Biochemist: The target is a phage head-tail connector protein: MDMIELFKASVPEENSEELIMQYLDTAQSIILAHRFPFGTDRTEVEPQYKGLQLRIAIDLYNKRGAEGEKAHSENGVSRTYESSWVSQQLLDEIVPKAEVL

The starting binder is a nanobody, numbered sequentially: EVQLVESGGGLVQAGGSLRLSCAASGFSLSLGITTWYRQAPGKEREWVAAIYSDGSTDYADSVKGRFTISRDNSKNTVYLQMNSLKPEDTAVYYCNVDVVISRYLMYNYWGQGTQVTVSS

Folding the sequences together gives this model.
Amino acid sequence: MDMIELFKASVPEENSEELIMQYLDTAQSIILAHRFPFGTDRTEVEPQYKGLQLRIAIDLYNKRGAEGEKAHSENGVSRTYESSWVSQQLLDEIVPKAEVL
Amino acid sequence: EVQLVESGGGLVQAGGSLRLSCAASGFSLSLGITTWYRQAPGKEREWVAAIYSDGSTDYADSVKGRFTISRDNSKNTVYLQMNSLKPEDTAVYYCNVDVVISRYLMYNYWGQGTQVTVSS
Repeated sequence: MDMIELFKASVPEENSEELIMQYLDTAQSIILAHRFPFGTDRTEVEPQYKGLQLRIAIDLYNKRGAEGEKAHSENGVSRTYESSWVSQQLLDEIVPKAEVL
Repeated sequence: EVQLVESGGGLVQAGGSLRLSCAASGFSLSLGITTWYRQAPGKEREWVAAIYSDGSTDYADSVKGRFTISRDNSKNTVYLQMNSLKPEDTAVYYCNVDVVISRYLMYNYWGQGTQVTVSS
């Protein structure tokens, strides 16, 4: 599954694969933090959360102007800060787990 | 508008096979991620298998080699072929669709579930 191509299909006006990857990475970090509140060595979400990763990435992309900022800040967006901008319905899909796999 | 209907559940002896169907209306399953979950009484819902828009698939370790997920785009239906069934496969099976119709129309839908019972 190519997450960049799926994002492009939904947001055809965005041509920067680097920016798309930044949103996908941010979405992934948000999911991992909520999924494993005590920490994890994982660098990728579990297969069951890949659809949610895409939806969170698009949600963040859609709201980038609401933060009054350009989408290309030096670090993109703060990982903790992005969590507060994600729709709660999306965050609610994440079931917390205490173990690292 | 969007409907997901699971079917194909039933009672089967251990070692037997069943094929579950998840038929969708209102959009094309080829535009989304279709996932089978299952939930046994008193247990948490468990992810089982997924088929992605590009046709690639993933399986939980507990079913790998025994279950096969596939999609028939002409019938807008995703199937779960379950072989070598075991009593621990007994559960209500749900299909879930994660679809992005546009950047402003994103959905996650659940079916009503179909019961699979595997007797020893």

All structures and binding effects here come from computation, not measurement.

The first mutant has histidine in place of Arg103 and leucine in place of Tyr104, in CDR3. Both originals contact target Asn62, and the arginine also meets Val11 and Tyr61 and salt-bridges Glu13. How does it stack up against the starting design, our reference?

Structural biologist: Far behind in predicted binding, with no reliable pose. Histidine is shorter and mostly uncharged, so it may forfeit the salt bridge, but either swap could be responsible.

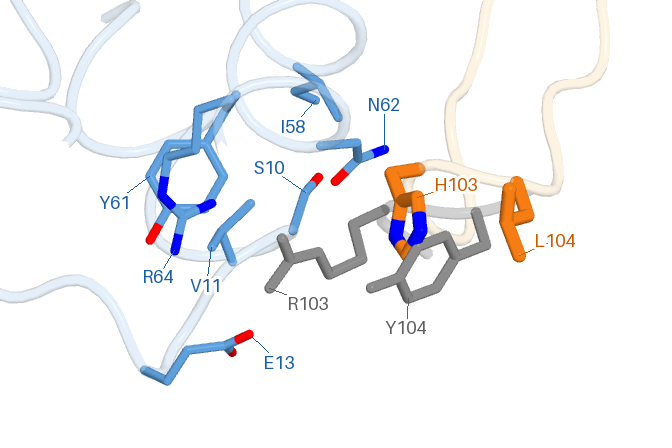
Histidine 103 and leucine 104 overlaid on the reference pose near target Glu13 and Asn62, with old side chains gray, new ones orange and target residues blue. Each close-up shows one of several predicted models, with close polar atoms joined by dashes; the discussion ignores those that don't recur across predictions.

Biochemist: Take glutamate in place of Asp54, which grazes target Met1 and Asp2, and glycine in place of Asp98, which lies against Gly51 and salt-bridges Arg55. Stronger or weaker?

Structural biologist: Much weaker, the prediction says, and its placement is uncertain. Glycine cannot pair with Arg55, which plausibly matters more than lengthening a peripheral acid.

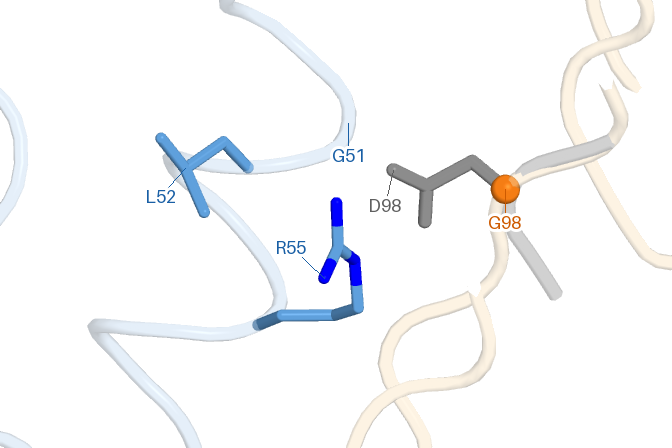
Glycine 98 overlaid on the reference pose by target Gly51 and Arg55.

Biochemist: Is glutamate in place of Asp58, with alanine in place of Val99, likely to harm binding? The aspartate brushes target Pro47; the valine has no lasting partner.

Structural biologist: No, it is predicted to help, and this becomes the reference. Glu58 rests on Pro47 and salt-bridges target Lys50, probably thanks to its extra reach, though Ala99, skimming Arg55, may contribute. Binder Tyr52 and Ser53 also pick up Lys50 and Leu6, respectively.

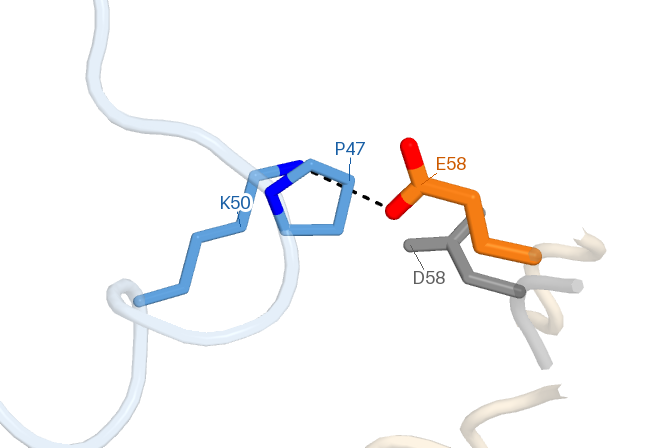
Glutamate 58 beside target Pro47 and Lys50.

Biochemist: In CDR2, consider lysine in place of Tyr52, glycine in place of Ser53, and asparagine in place of both Asp54 and Ser56. Tyr52 touches target Met1 and Lys50, Ser53 touches Leu6, and the other two hydrogen-bond to Met1's backbone. How does recognition change?

Structural biologist: It worsens sharply in the model, leaving no dependable pose. Lysine beside target Lys50 could be repelled, but it is only one suspect.

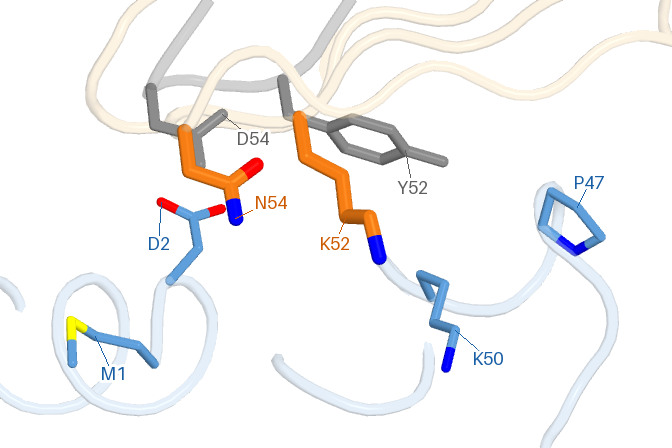
Lysine 52 and asparagine 54 near target Met1, Asp2 and Lys50.

Biochemist: Now phenylalanine in place of Tyr52, aspartate in place of Ala99, leucine in place of Val100 and glycine in place of Tyr104. Val100 nestles against target Ser10, Leu54 and Ile58, and Tyr104 against Asn62. Is binding compromised?

Structural biologist: Yes, severely, by prediction, and no trustworthy complex emerges. Leucine may crowd the valine's niche, while glycine removes a ring and could loosen CDR3.

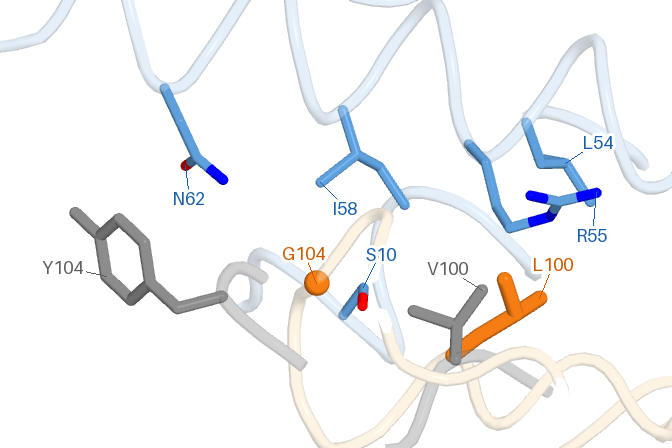
Leucine 100 and glycine 104 near target Ser10, Ile58 and Asn62.

Biochemist: True or false: isoleucine in place of Glu58, Lys50's partner, and tyrosine in place of Met106, which lies on target Arg55 and Ile58, would favor binding.

Structural biologist: False; they are expected to disfavor it strongly, with the pose unresolved. Isoleucine cannot form the salt bridge, and a rigid ring may fit poorly where flexible methionine lay.

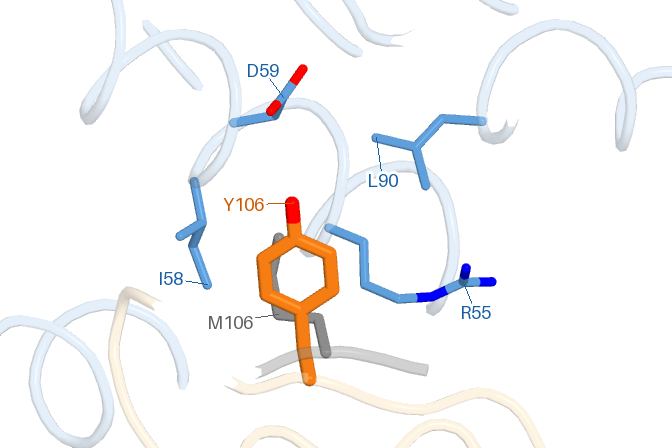
Tyrosine 106 by target Arg55 and Ile58.

Biochemist: How does serine in place of Tyr52, with asparagine in place of Asp98, compare? The originals contact target Met1 and Lys50, and Gly51 and Arg55, respectively.

Structural biologist: It falls far behind in the predictions, without a credible pose. Asparagine keeps aspartate's shape but not its charge, and serine offers little packing surface; either loss might suffice.

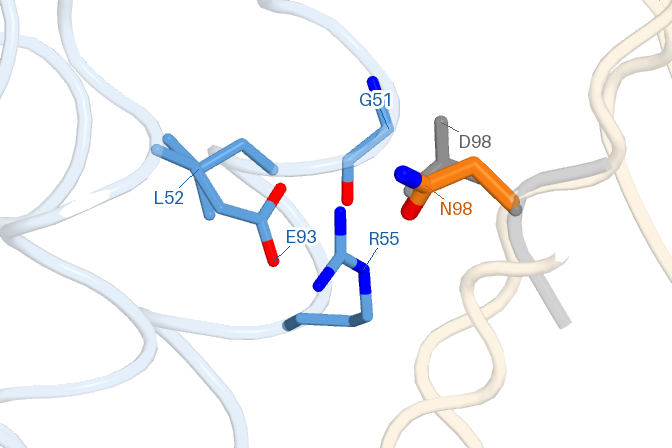
Asparagine 98 overlaid on the reference pose near target Gly51 and Arg55.

Biochemist: Tyrosine in place of Asp98 and glutamine in place of Asn108 change two neighbors of target Arg55. Stronger or weaker?

Structural biologist: Predicted to be far weaker, with no clear docking. Tyrosine probably costs the salt bridge and crowds the helix at target Gly51.

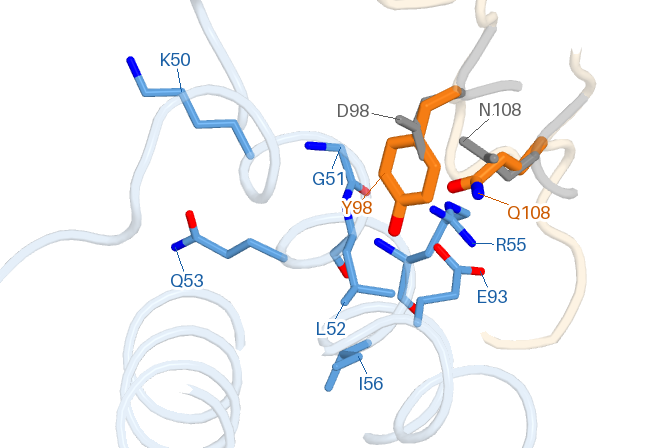
Tyrosine 98 and glutamine 108 overlaid on the reference pose around target Gly51 and Arg55.

Biochemist: Would tryptophan in place of Asp98 and glutamate in place of Ala99 be harmful? The aspartate pairs with target Arg55, which the alanine only skims.

Structural biologist: Yes, very likely, as modelled; the binder finds no convincing position. An acid one residue along apparently cannot make up for a bulky, neutral residue at 98.

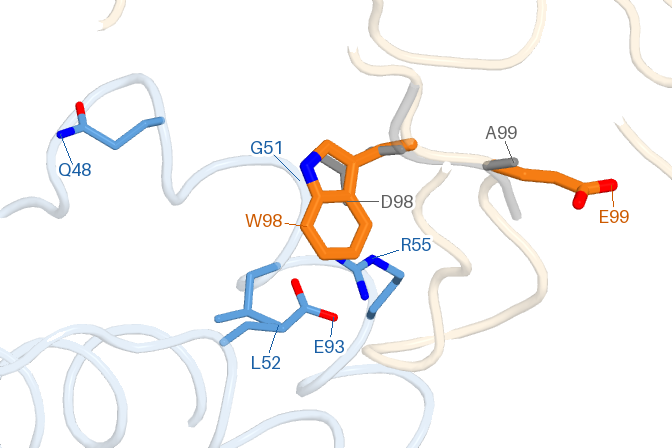
Tryptophan 98 and glutamate 99 overlaid on the reference pose near target Gly51 and Arg55.

Biochemist: Consider arginine in place of Tyr52 and tryptophan in place of Asp54, both at target Met1, plus glutamate in place of Asp98 and lysine in place of Asn108, both at Arg55. What happens to recognition?

Structural biologist: Computed recognition deteriorates badly, and the pose is unreliable. Position 98 stays acidic, but new positive charges near target Lys50 and Arg55 may be repelled.

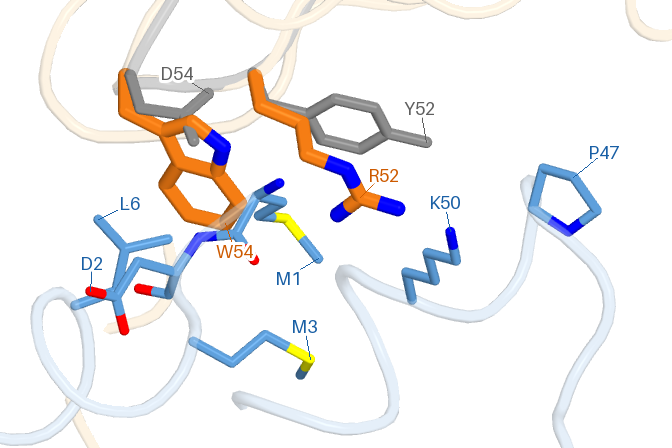
Arginine 52 and tryptophan 54 overlaid on the reference pose near target Met1, Asp2 and Lys50.

Biochemist: Does threonine in place of Ser53, with tyrosine in place of Ser102, compromise binding? The first serine sits against target Leu6; the second grazes Ser10.

Structural biologist: Yes, the predicted loss is large, with no settled pose. Both swaps add bulk, so crowding is possible, but the contacts don't establish it.

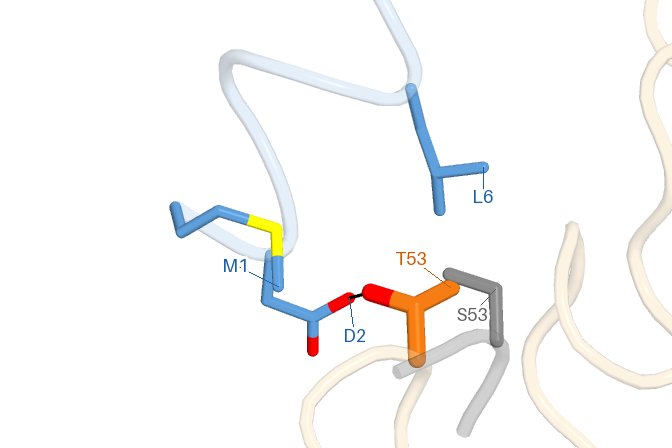
Threonine 53 near target Met1 and Leu6.

Biochemist: True or false: tryptophan in place of Tyr52, at target Met1 and Lys50, and glutamine in place of Met106, at Arg55 and Ile58, would favor binding.

Structural biologist: False; predicted binding declines. Trp52 keeps both partners and adds Met3 and Leu6, but Gln106 loses Ile58. That hydrophobic contact may be worth more than the larger ring's gains.

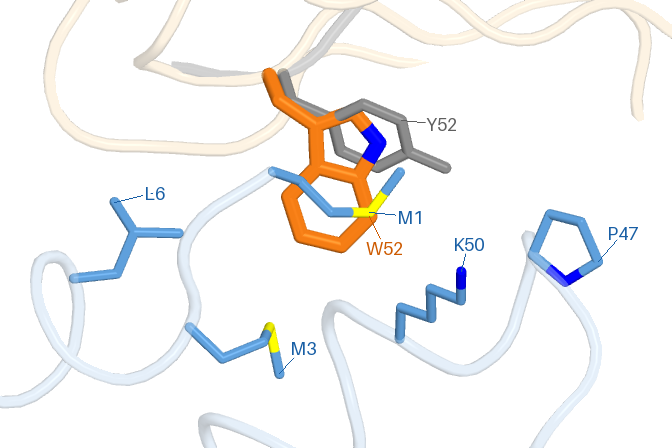
Tryptophan 52 among target Met1, Met3, Leu6 and Lys50.

Biochemist: Where does a mutant with alanine in place of Tyr52 and lysine in place of Tyr104 stand? Those rings lie on target Met1 and Lys50, and on Asn62, respectively.

Structural biologist: Far behind, computationally, with no secure placement. Removing both rings probably strips packing from two separate patches.

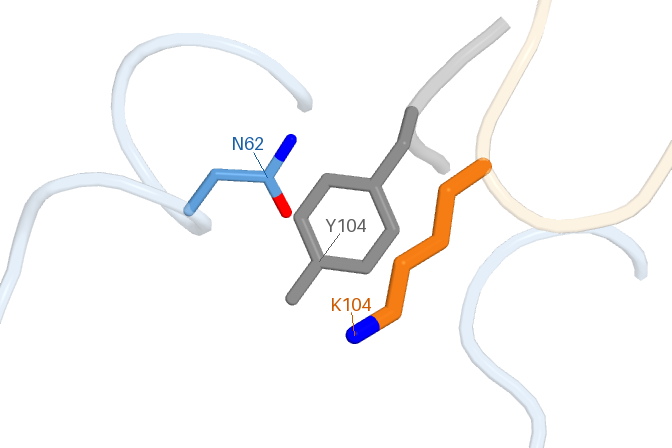
Lysine 104 overlaid on the reference pose beside target Asn62.

Biochemist: Take serine in place of Asp54, alanine in place of Ser102, lysine in place of Arg103 and serine in place of Asn108. In order, the originals hydrogen-bond to target Met1, brush Ser10, engage Val11, Glu13, Tyr61 and Asn62, and touch Arg55. Stronger or weaker?

Structural biologist: Stronger, by prediction, so it becomes the reference. Ser54 hydrogen-bonds to target Asp2, which Tyr52 now touches too, while Ala102 and Ser108 keep their predecessors' partners. Lys103 trades all the arginine's contacts for Pro12, and Glu58 lets go of Pro47 and Lys50. The contacts don't readily explain the gain.

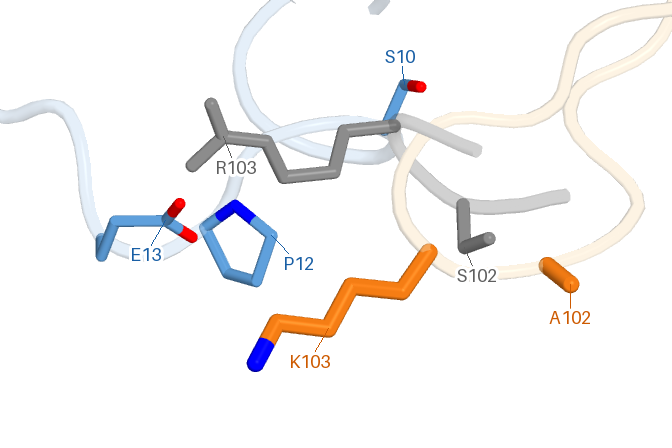
Lysine 103 and alanine 102 near target Ser10, Pro12 and Glu13, with the previous binder overlaid on the new pose.

Biochemist: Is harm likely from phenylalanine in place of Leu31, in CDR1, and arginine in place of Ser56? The leucine skirts target Leu6 and Ala9, the serine Asp2.

Structural biologist: Yes, the model ranks it lower. Arg56 salt-bridges Asp2, while Phe31 remains peripheral. An exposed salt bridge may be worth little, but the cause of the decline is unclear.

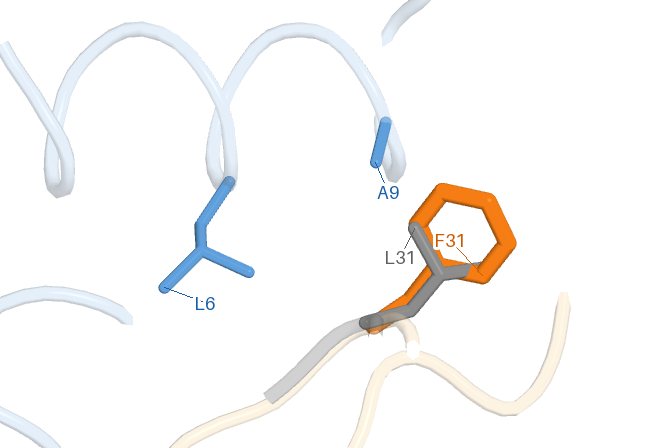
Phenylalanine 31 near target Leu6 and Ala9.

Biochemist: How is recognition altered by aspartate in place of Ser54, which hydrogen-bonds to target Asp2, and glutamate in place of Tyr107, which grazes Arg55?

Structural biologist: Predicted recognition improves, and both swaps carry forward. Asp54 only brushes Met1 and Asp2, while Glu58 regains Pro47. Glu107 hardly meets Arg55, though longer-range attraction to it might help.

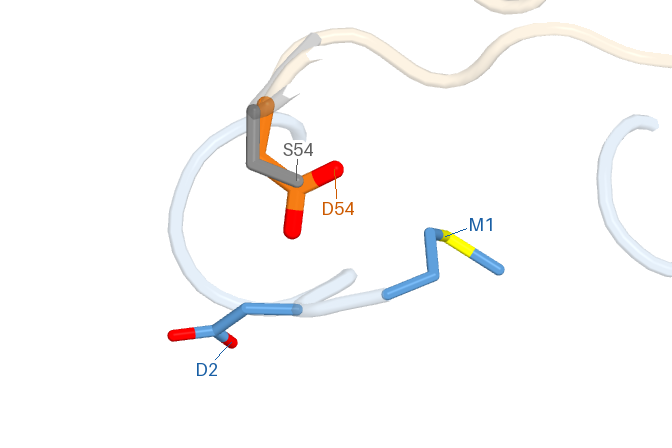
Aspartate 54 near target Met1 and Asp2.

Biochemist: Does valine in place of Ser56, now without a regular partner, and proline in place of Ser108, on target Arg55, compromise binding?

Structural biologist: Yes, heavily, in the computation. Val56 finds no partner and Pro108 still touches Arg55, but the binder shifts position. Proline's constrained backbone may distort CDR3.

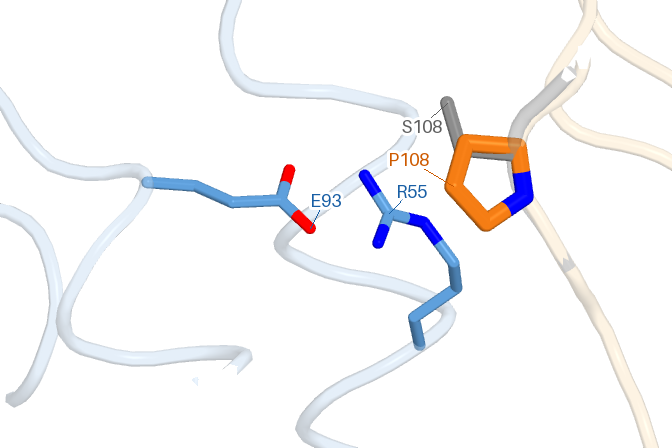
Proline 108 near target Arg55 and Glu93.

Biochemist: Consider glycine in place of Asp54, methionine in place of Glu58, asparagine in place of Asp98 and isoleucine in place of Leu105. Asp54 is marginal, the other acids currently salt-bridge target Lys50 and Arg55, and Leu105's backbone hydrogen-bonds to Ser10. True or false: this would favor binding.

Structural biologist: False; predicted binding drops steeply and the pose becomes uncertain. Losing both salt bridges is the likeliest explanation.

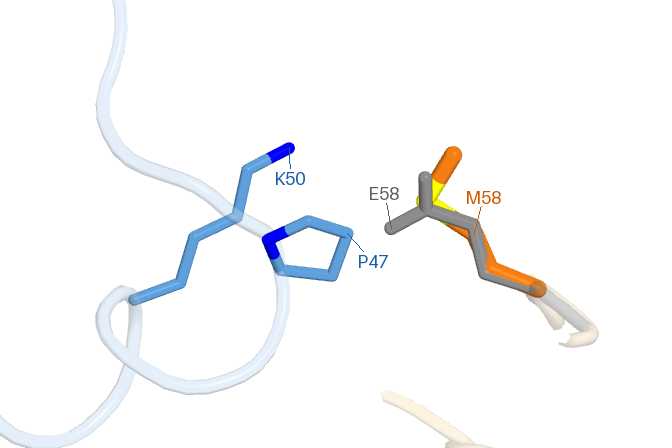
Methionine 58 overlaid on the reference pose by target Pro47 and Lys50.

Biochemist: How does valine in place of Tyr52, on target Met1, with arginine in place of Tyr104, stack up? In this reference, Tyr104 lies against Val11, Glu13 and Asn62, hydrogen-bonding to Glu13 and, through its backbone, to Ser10 and Asn62.

Structural biologist: Far behind, as predicted binding goes. Val52 still touches Met1, but Ser53 loses Leu6. Arg104 keeps the backbone bonds, salt-bridges Glu13 and reaches Tyr61, yet leaves Val11 and approaches target Arg64. Repulsion and lost packing may outweigh the new bridge.

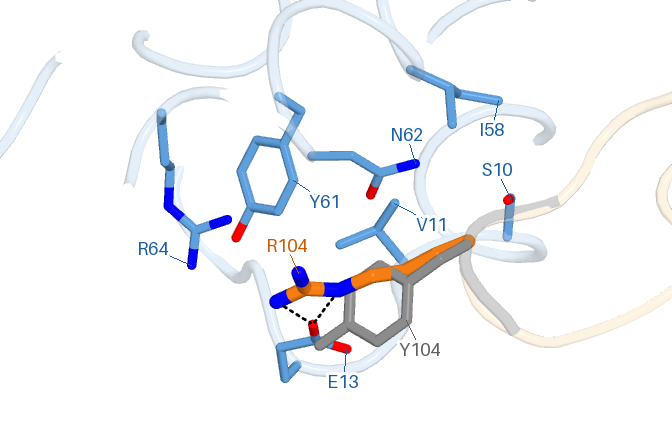
Arginine 104 among target Ser10, Glu13, Asn62 and Arg64.

Biochemist: Which design is best overall?

Structural biologist: The reference that gained Glu107, predicted to bind far better than the start, with moderate confidence in its interface: EVQLVESGGGLVQAGGSLRLSCAASGFSLSLGITTWYRQAPGKEREWVAAIYSDGSTEYADSVKGRFTISRDNSKNTVYLQMNSLKPEDTAVYYCNVDAVIAKYLMESYWGQGTQVTVSS

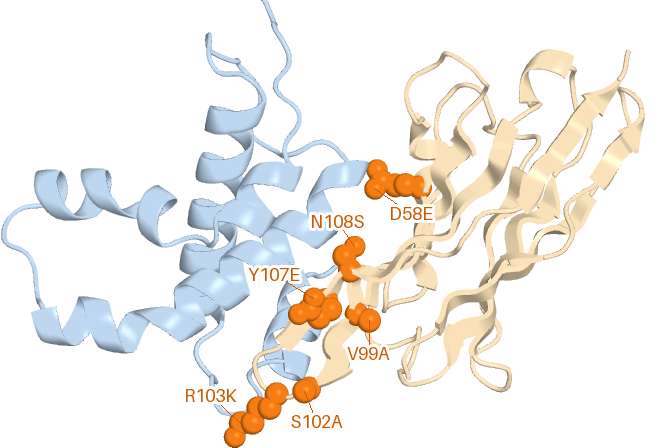
The final complex, target pale blue and binder pale orange, with side chains that differ from the start as orange spheres.

Biochemist: What does this target want from a binder?

Structural biologist: The predictions favor acids facing its basic residues: binder Asp98 at Arg55, and the longer Glu58 at Lys50. They favor hydrophobic packing, with binder Met106 on Leu54, Arg55 and Ile58, compact Val100 on Ala9 and Ser10, Ile33 on Leu6, and framework Trp47 and Tyr37 around Gln48. Binder Tyr52 covers Met1, small Ser53 meets Leu6, and Lys103 rests on Pro12. Tyr104 supplies both a ring and hydrogen bonds between target Ser10 and Asn62, supported by Leu105's backbone.

They discourage replacing Asp98, Tyr52 or Tyr104, neutralizing position 58, making 106 polar, putting proline at 108, or placing positive charge near target Lys50, Arg55 or Arg64. Every mutant combines swaps, so these individual preferences remain inferences.